# Editing a nanobody against the UPF0122 protein IAD46_01350

The target is IAD46_01350, a UPF0122 protein from the Terrabacteria group. The site is a mostly helical surface with an adjoining loop, where acidic side chains mingle with hydrophobic ones.

Target sequence, possibly one domain of the protein: MTIEKRAELIDCYDAYRSLLTPKQQIYFEAYYFDDWSITEIALNHAVSRNAVFDQIKRVSAILEEYEEKLAFIAKRKKIEELDIPQSIKEKILEIIKE

Starting binder, a 124-residue nanobody: QVQLVESGGGLVQAGDSLRVSCAGSGFSSSFKLMGWFRQAPGKEREFVASIRDSGLELYADSVRGRFTISRDNAESMMYLQMNSLKPEDTAVYYCAASTSSRSSSRRASNYAYWGQGTQVTVSS

The predicted pose of the binder on its target:
Amino acid sequence: MTIEKRAELIDCYDAYRSLLTPKQQIYFEAYYFDDWSITEIALNHAVSRNAVFDQIKRVSAILEEYEEKLAFIAKRKKIEELDIPQSIKEKILEIIKE
Amino acid sequence: QVQLVESGGGLVQAGDSLRVSCAGSGFSSSFKLMGWFRQAPGKEREFVASIRDSGLELYADSVRGRFTISRDNAESMMYLQMNSLKPEDTAVYYCAASTSSRSSSRRASNYAYWGQGTQVTVSS
């Protein structure tokens, strides 16, 4: 995974985390934010390494699907690129923020 | 205005238990990450424990199995239960918080809000 793709995935997590279960949030955060190994996560949750890997892969795919369908991150970037006063950009971004 | 206030520090003997608390004014469930750091005289501030709003807990190796972090979002409180205390646990304990979930919980620079600290002294 490239640095750019990792950053995009983390942005999707920040935008869509409320749509994930607590278990999905824990797996993602442990792996991507706190740099737990698959083995450490597996031991902590008393599951196989394959189950952890599959779960992290599934969470990543779900996040990408949300952005593919909702495009919240892409639309935010387009709003920030508009040639309009910053105060108006901020009001628009507040409106689309959950 | 967000403020974090620690309490519960004090002087105890080795082997004792102590519970320190962190109360937040303006504090809400919007904190994605909360943690405890400590600083002994002449040393740098070090990570002790963290808890994310997802429930993910992380502990420094030196305290694992002895300390337990918890949070009560309804009461805007965070706690650190410290069992089997040792003289090397002597430090000022700081609570800290972040509204961002995307950063490592072990790094002090990732926390935007800090308390003033509470002294914990463990005598032999």
């Amino acid at each position: 995974m490239t640095i750019e793709k990792r950053a995009e995935l983390i942005d999707c997590y920040d935008a869509y985390r409320s749509l994930l279960t607590p278990k999905q949030q824990i797996y993602f955060e442990a792996y991507y934010f706190d740099d737990w190994s698959i083995t450490e996560i597996a031991l902590n949750h008393a599951v196989s390494r394959n189950a952890v890997f599959d779960q992290i892969k599934r969470v990543s795919a779900i996040l990408e699907e949300y952005e593919e369908k909702l495009a919240f991150i892409a639309k935010r970037k387009k709003i920030e690129e508009l040639d309009i006063p910053q105060s108006i950009k901020e009001k628009i971004l507040e409106i689309i923020k959950e | 205005q967000v403020q974090l206030v620690e309490s519960g520090g004090g002087l105890v003997q080795a082997g004792d238990s102590l519970r320190v608390s962190c109360a937040g004014s303006g504090f809400s469930s919007s904190f994605k990450l909360m943690g405890w750091f400590r600083q002994a005289p002449g040393k740098e501030r070090e990570f002790v424990a963290s808890i994310r709003d997802s429930g993910l807990e992380l502990y420094a190796d030196s305290v694992r199995g002895r300390f337990t972090i918890s949070r009560d979002n309804a009461e805007s409180m965070m706690y650190l239960q410290m069992n089997s205390l040792k003289p090397e646990d002597t430090a000022v304990y700081y609570c800290a918080a972040s509204t961002s979930s995307r950063s490592s919980s072990r790094r002090a620079s990732n926390y935007a809000y800090w308390g003033q600290g509470t002294q914990v002294t463990v005598s032999s």

The structures, and every verdict on binding, are computed rather than measured. Numbering runs sequentially along each chain and follows no antibody scheme.

In the starting model, the binder's CDR2 lays R52 across target E29 and F33, with a salt bridge to D34. Binder D53 pairs with target R17, binder S54 hydrogen-bonds to E29, and binder L56 and L58 lean on target W36. From CDR3, S101 and R102 engage target D14, while S105 holds D34.

## S101K

This variant is predicted to reduce binding relative to the starting design. In CDR3, S101 hydrogen-bonds to target D14. Lysine turns that into a salt bridge, but also brings a positive charge close to target R17. The repulsion may outweigh both this bridge and a new one between binder R106 and target E40. The starting design remains the current lead.

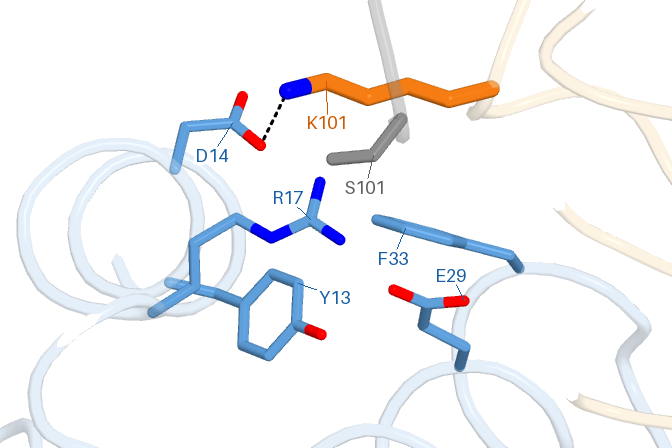
S101K beside target D14, R17 and F33, with the old side chain in gray, the new one in orange and target residues in blue. Throughout, dashed lines are the polar contacts of just the one model drawn; the text follows the consensus of the predictions, so the two can differ.

## S104N

In the S104N variant, the modelled interaction is strengthened. Serine at this CDR3 position only grazes target F33 and D34, whereas asparagine hydrogen-bonds to target D35. Its longer side chain probably puts a donor within reach of that acidic loop residue. S104N is carried forward.

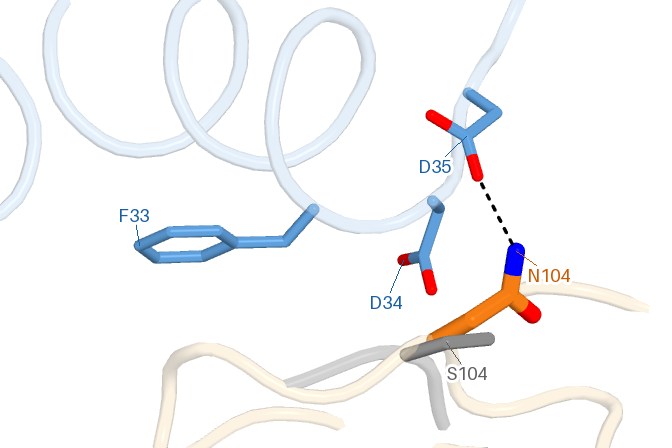
S104N with target F33, D34 and D35.

## S103G/N110T

The computed verdict on S103G/N110T is beneficial. The contacts don't explain why: binder residue 103 skims target F33 and D34 both before and after, and residue 110 has no lasting contact in either form. Glycine might let CDR3 settle more comfortably, but neither edit can be credited alone. Both join S104N in the current lead.

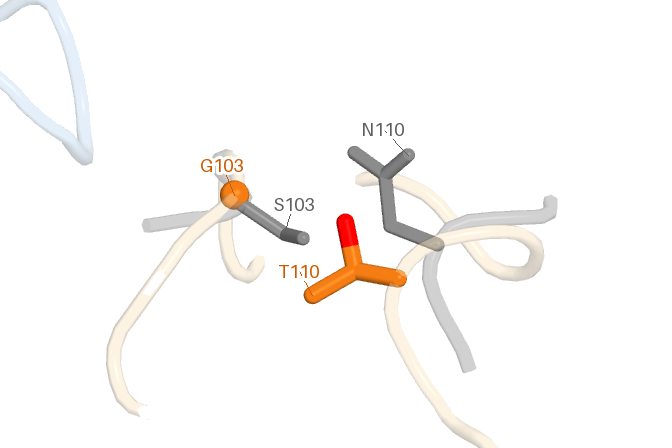
S103G/N110T, with no target residue near enough to be drawn.

## S105I

With S105I, predicted association deteriorates sharply. Binder S105 holds target D34 through both backbone and side-chain hydrogen bonding. Isoleucine keeps the backbone bond but sets hydrocarbon against the aspartate, which likely deprives the charge of a polar partner. A new salt bridge from binder R107 to target D35 does not rescue the variant, and serine stays.

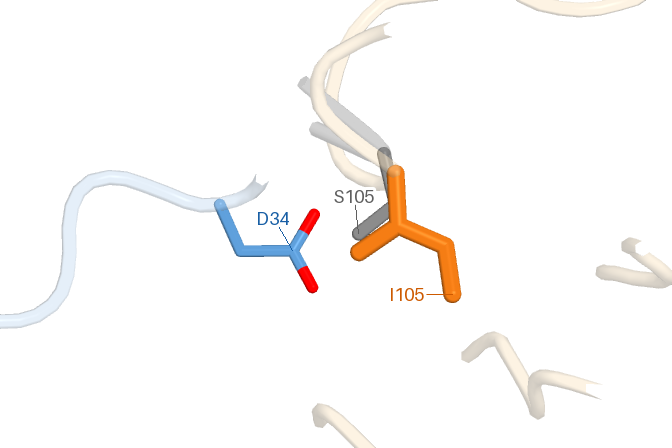
S105I next to target D34.

## G55F

G55F is expected to diminish affinity. G55 in CDR2 just brushes target I26, and phenylalanine finds no stable contact at all. Packing is also lost between binder K32, S54 and N104 and target R17, Q25 and D34, respectively. That suggests the replacement shifts how the binder sits, and the edit is dropped.

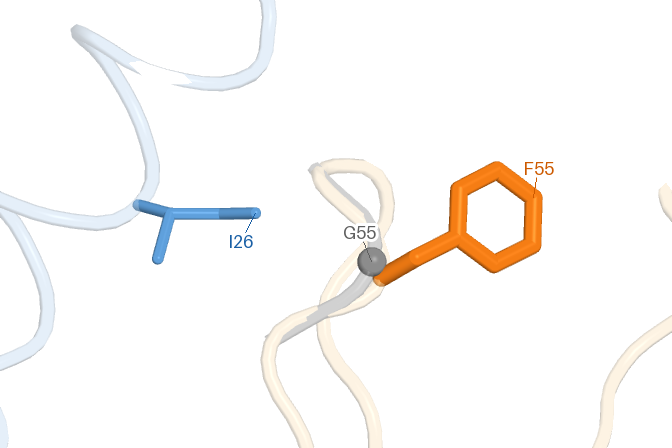
G55F with target I26.

## R102Q/N104L

What R102Q/N104L does to predicted binding is reduce it greatly. Binder R102 forms salt bridges with target D11 and D14; glutamine offers a hydrogen bond to D14 and rests against I10 and F33. Leucine at 104 lies against target D34 and D35 but cannot make asparagine's hydrogen bond. Either edit could be responsible, and neither is kept.

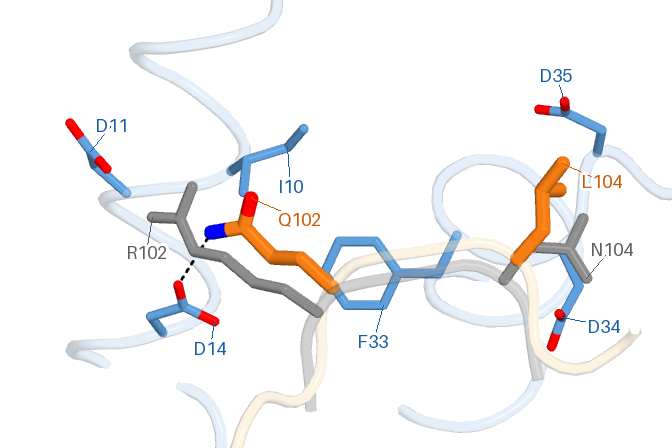
R102Q/N104L among target D11, D14, F33, D34 and D35.

## S101N

In the S101N variant, the computed interaction is preserved. In the current lead, S101 makes only glancing contact with target R17, E29 and F33. Asparagine settles against R17 and F33, while binder K32 loses its packing against R17. This looks like an even trade, and the lead keeps serine.

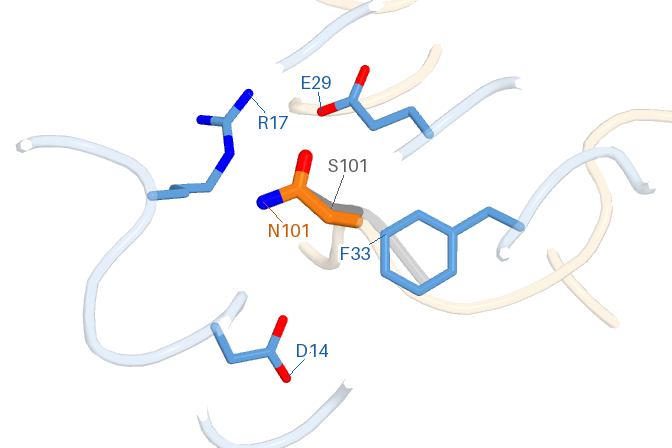
S101N with target D14, R17, E29 and F33.

## R52H

The predicted verdict on R52H is strongly detrimental. Binder R52 does double duty, lying along target E29 and F33 while its charged tip pairs with D34. Histidine is shorter and mostly neutral, so it probably cannot do both. The variant has no reliable bound arrangement from which to read new contacts, and it is discarded.

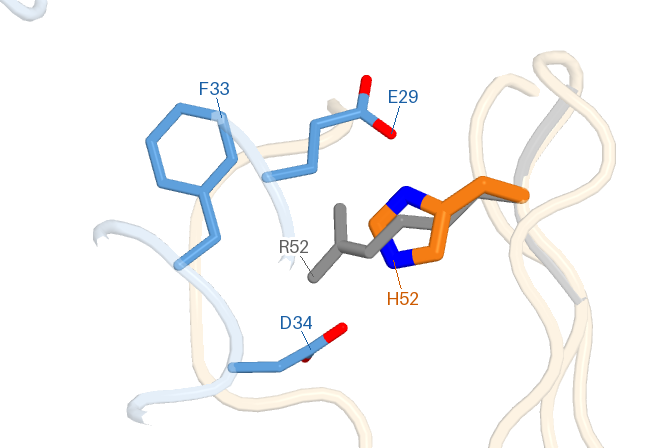
R52H laid onto the earlier design's pose, with target E29, F33 and D34.

## R102S/N104M

With R102S/N104M, modelled association falls far below the current lead. Both new side chains touch target F33, but the salt bridges to target D11 and D14 and the hydrogen bond to D35 disappear. Contact with the aromatic ring apparently does not replace what the two original residues provide, so the lead is unchanged.

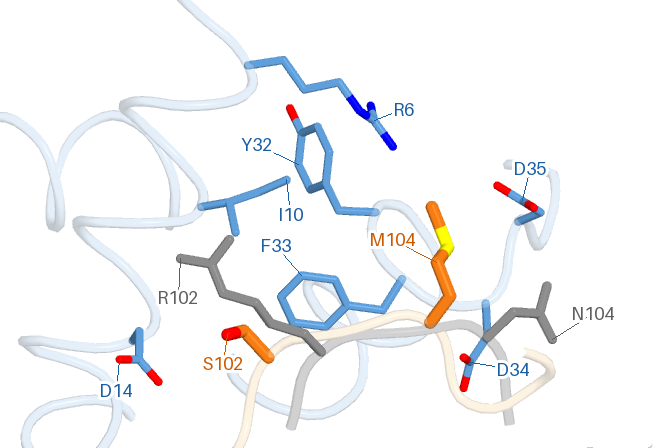
R102S/N104M near target I10, D14, F33, D34 and D35.

## S101P

S101P seems to leave predicted affinity intact. Proline rests against target R17, which serine only grazes, and binder K32 again gives up its packing there. CDR3 appears to tolerate a constrained backbone at this position, but with no clear gain the edit is not adopted.

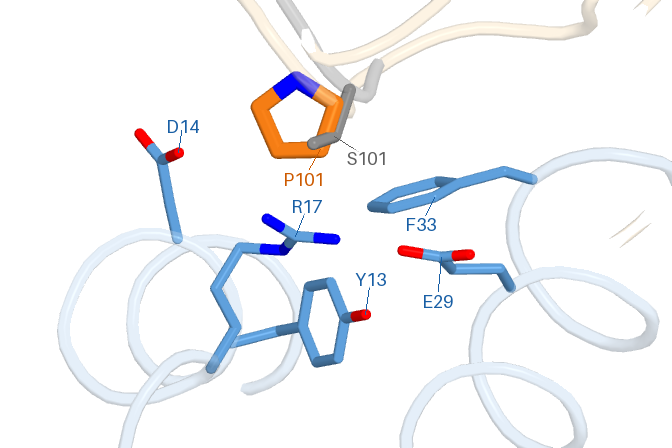
S101P with target D14, R17, E29 and F33.

## K32R

What K32R does to computed binding is essentially nothing. This CDR1 residue sits against target R17 whether it is lysine or arginine. The swap preserves both the contact and the closeness of like charges, which probably explains the tie. Lysine stays.

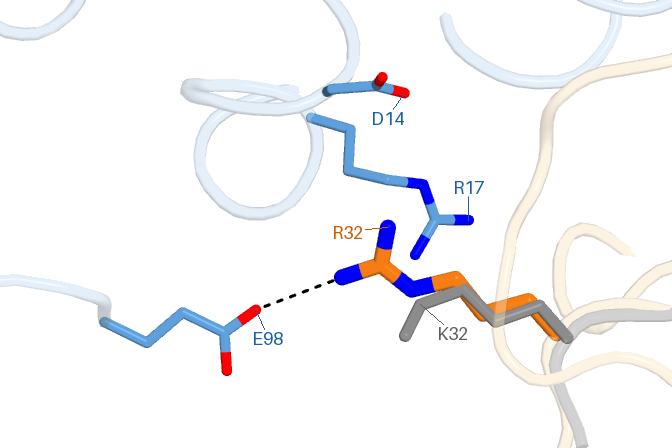
K32R with target D14, R17 and E98.

## K32R/G55L

In the K32R/G55L variant, the predicted interaction is much weakened. Binder R32 keeps lysine's contacts, L55 now meets target I26, and R52 gains a salt bridge with target E29. However, binder S54 loses its hold on target Q25 and E29, and binder L56 comes off E29.

Since K32R alone is neutral, G55L is the likelier culprit, perhaps making its own contact at its neighbours' expense. Neither edit is retained.

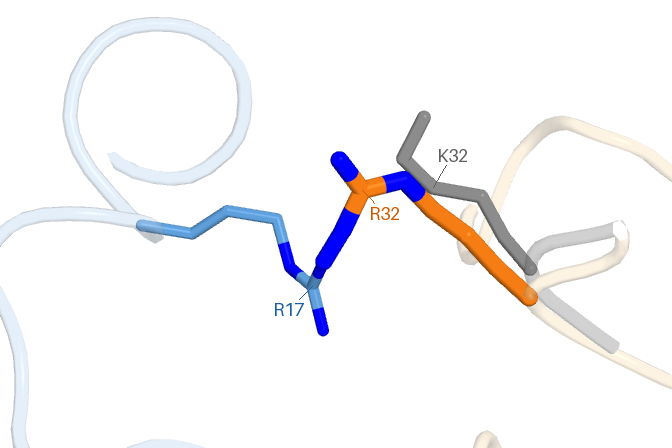
The K32R edit of this pair, beside target R17.

## R52S/G55D

The computed verdict on R52S/G55D is heavily detrimental. The bound arrangement is too uncertain to assign new contacts. Serine lacks the reach and charge that R52 brings to target D34, while aspartate replaces the glycine near target I26 and adds negative charge by an acidic surface. Both could contribute, and the pair is dropped.

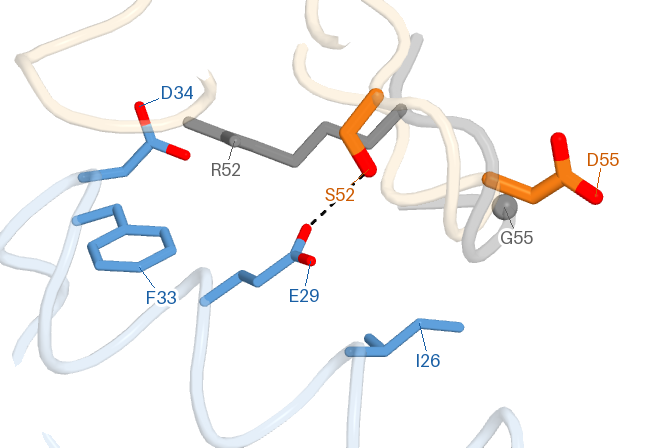
R52S/G55D with target I26, E29, F33 and D34.

## R52Q/L58M

With R52Q/L58M, association is predicted to deteriorate severely, and again no dependable pose emerges. Glutamine cannot reproduce the salt bridge to target D34, and methionine replaces a leucine seated against target D34 and W36. The R52H result makes arginine's loss the main suspect, although L58M is not tested alone. The current lead stands.

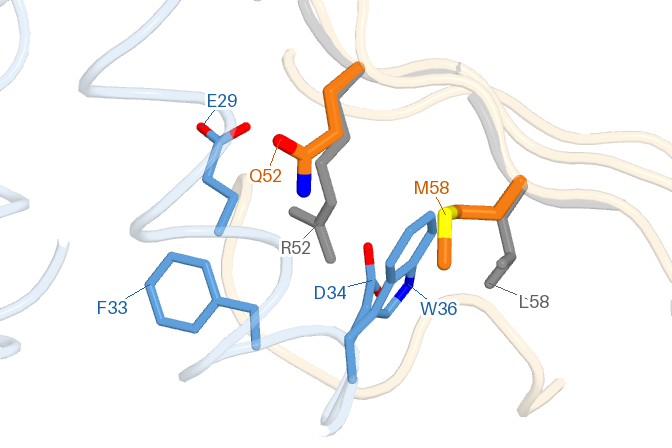
R52Q/L58M laid onto the earlier design's pose, with target E29, F33, D34 and W36.

## G103P

G103P is expected to diminish affinity greatly. Proline makes firmer contact with target F33 than glycine does, yet binder N104 loses its packing against target D34, as do binder K32 and S54 against R17 and Q25. Restricting the backbone here plausibly distorts CDR3, even though proline is tolerated at 101. Glycine is kept.

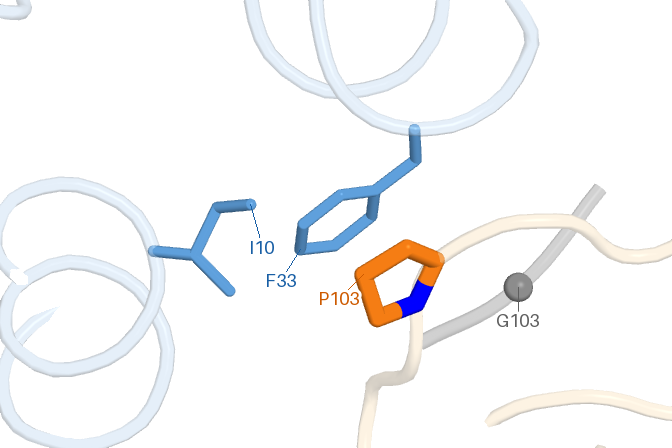
G103P with target I10 and F33.

## R102N/N104I

Relative to the current lead, R102N/N104I reduces modelled binding by a wide margin. The pair removes the charge facing target D11 and D14 and the amide that bonds to D35. The variant cannot be placed on the target with confidence, so what the new side chains do is unknown. It is set aside.

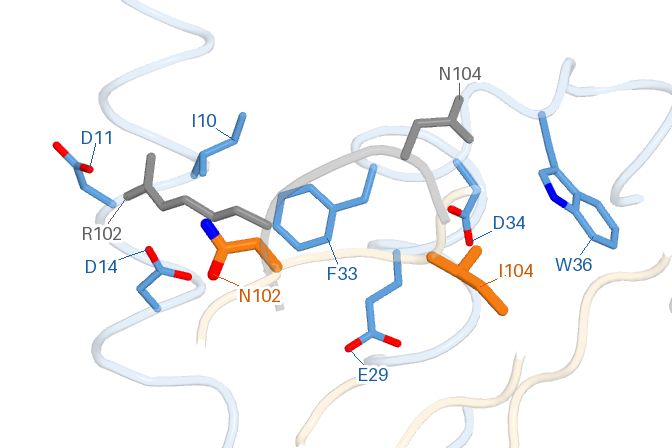
R102N/N104I laid onto the earlier design's pose, with target D11, D14, F33 and D34.

## R102I

In the R102I variant, the predicted interaction is preserved. The salt bridges to target D11 and D14 vanish, but isoleucine nestles against I10, D14 and F33, and binder S101 gains contact with target R17. Hydrophobic packing can apparently stand in for charge here.

Lost salt bridges alone are therefore unlikely to explain the earlier 102/104 pairs; the change at 104, or a polar replacement at 102, may matter more. With no clear gain, the lead keeps arginine.

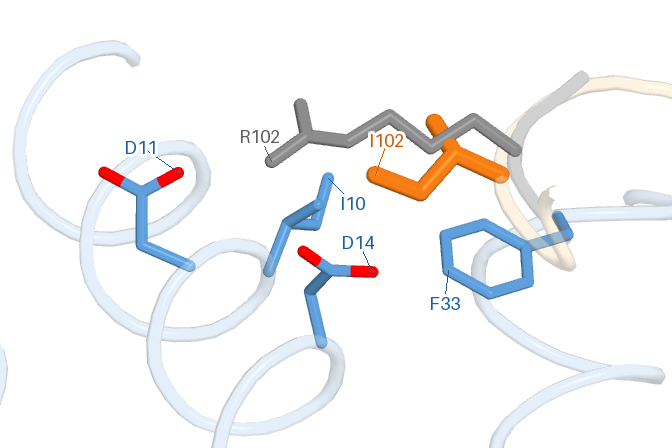
R102I with target I10, D11, D14 and F33.

## G55M/L58R

The modelled verdict on G55M/L58R is detrimental. Arginine at 58 keeps leucine's contact with target W36, hydrogen-bonds to the backbone of D34 and forms a salt bridge with E40. Methionine at 55 finds no steady partner, and binder S54 slips off target Q25. The other variants at 55 cast suspicion on G55M, but the two effects are not separated. Neither edit is kept.

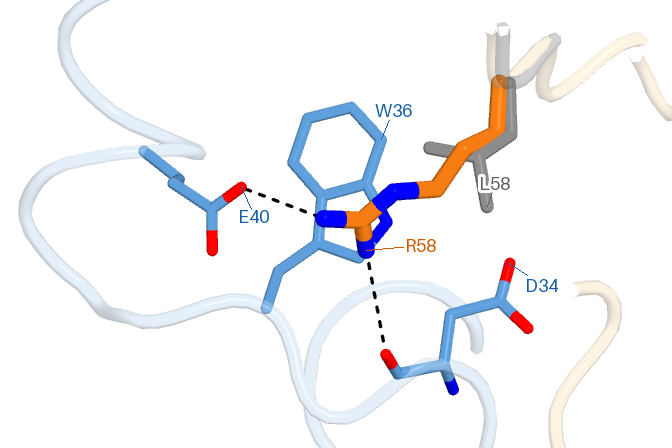
The L58R edit of this pair, with target D34, W36 and E40.

## R102Y/N104S

With R102Y/N104S, computed association deteriorates. Tyrosine gives up arginine's salt bridges and lies against target I10 and F33, somewhat as isoleucine does. Serine at 104 restores the starting residue and loses the hydrogen bond to target D35. Undoing that earlier gain could explain the decline, although tyrosine's share is unknown. The lead is unchanged.

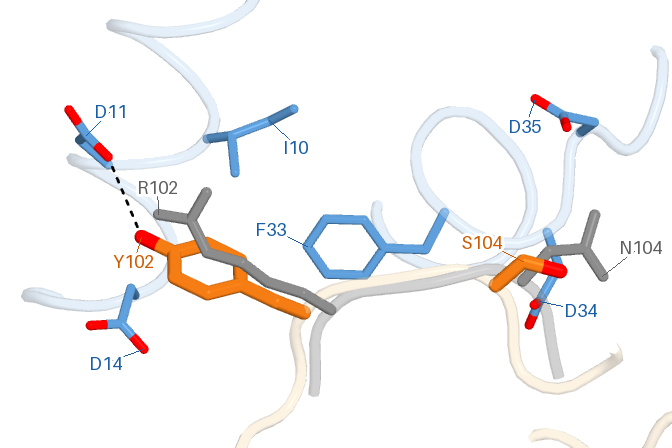
R102Y/N104S among target I10, D14, F33, D34 and D35.

## The final design: S103G/S104N/N110T

The best design overall carries S103G/S104N/N110T, all in CDR3. It is predicted to bind far better than the starting nanobody, with moderate confidence in the modelled interface.

Final sequence: QVQLVESGGGLVQAGDSLRVSCAGSGFSSSFKLMGWFRQAPGKEREFVASIRDSGLELYADSVRGRFTISRDNAESMMYLQMNSLKPEDTAVYYCAASTSSRGNSRRASTYAYWGQGTQVTVSS

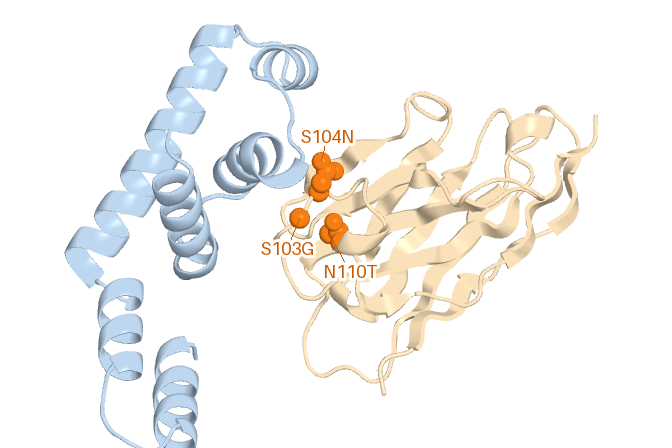
The whole final complex, with the target in pale blue, the binder in pale orange and the side chains that differ from the start as orange spheres.

## What this target wants from a binder

The predictions favor a binder that covers target F33 and W36 while giving D34 and D35 polar partners. That means arginine at binder position 52 to combine packing with a salt bridge, asparagine at 104 to reach D35, and serine at 105 to hydrogen-bond with D34. Binder L56 and L58 supply hydrophobic cover, and D53 and S54 add polar contacts, though none of these four is tested on its own.

The models allow more freedom elsewhere on the binder. Position 102 takes arginine or isoleucine, both able to pack against target F33. Position 101 accepts uncharged serine, asparagine or proline, and position 32 takes lysine or arginine. G103 and T110 are favored as a pair.

The predictions argue against replacing R52, or placing lysine at 101, proline at 103 or isoleucine at 105. Position 55 is best left as glycine, since every variant that changes it fares worse. Hydrophobic residues at 104 also look unfavorable, although that evidence comes only from paired edits.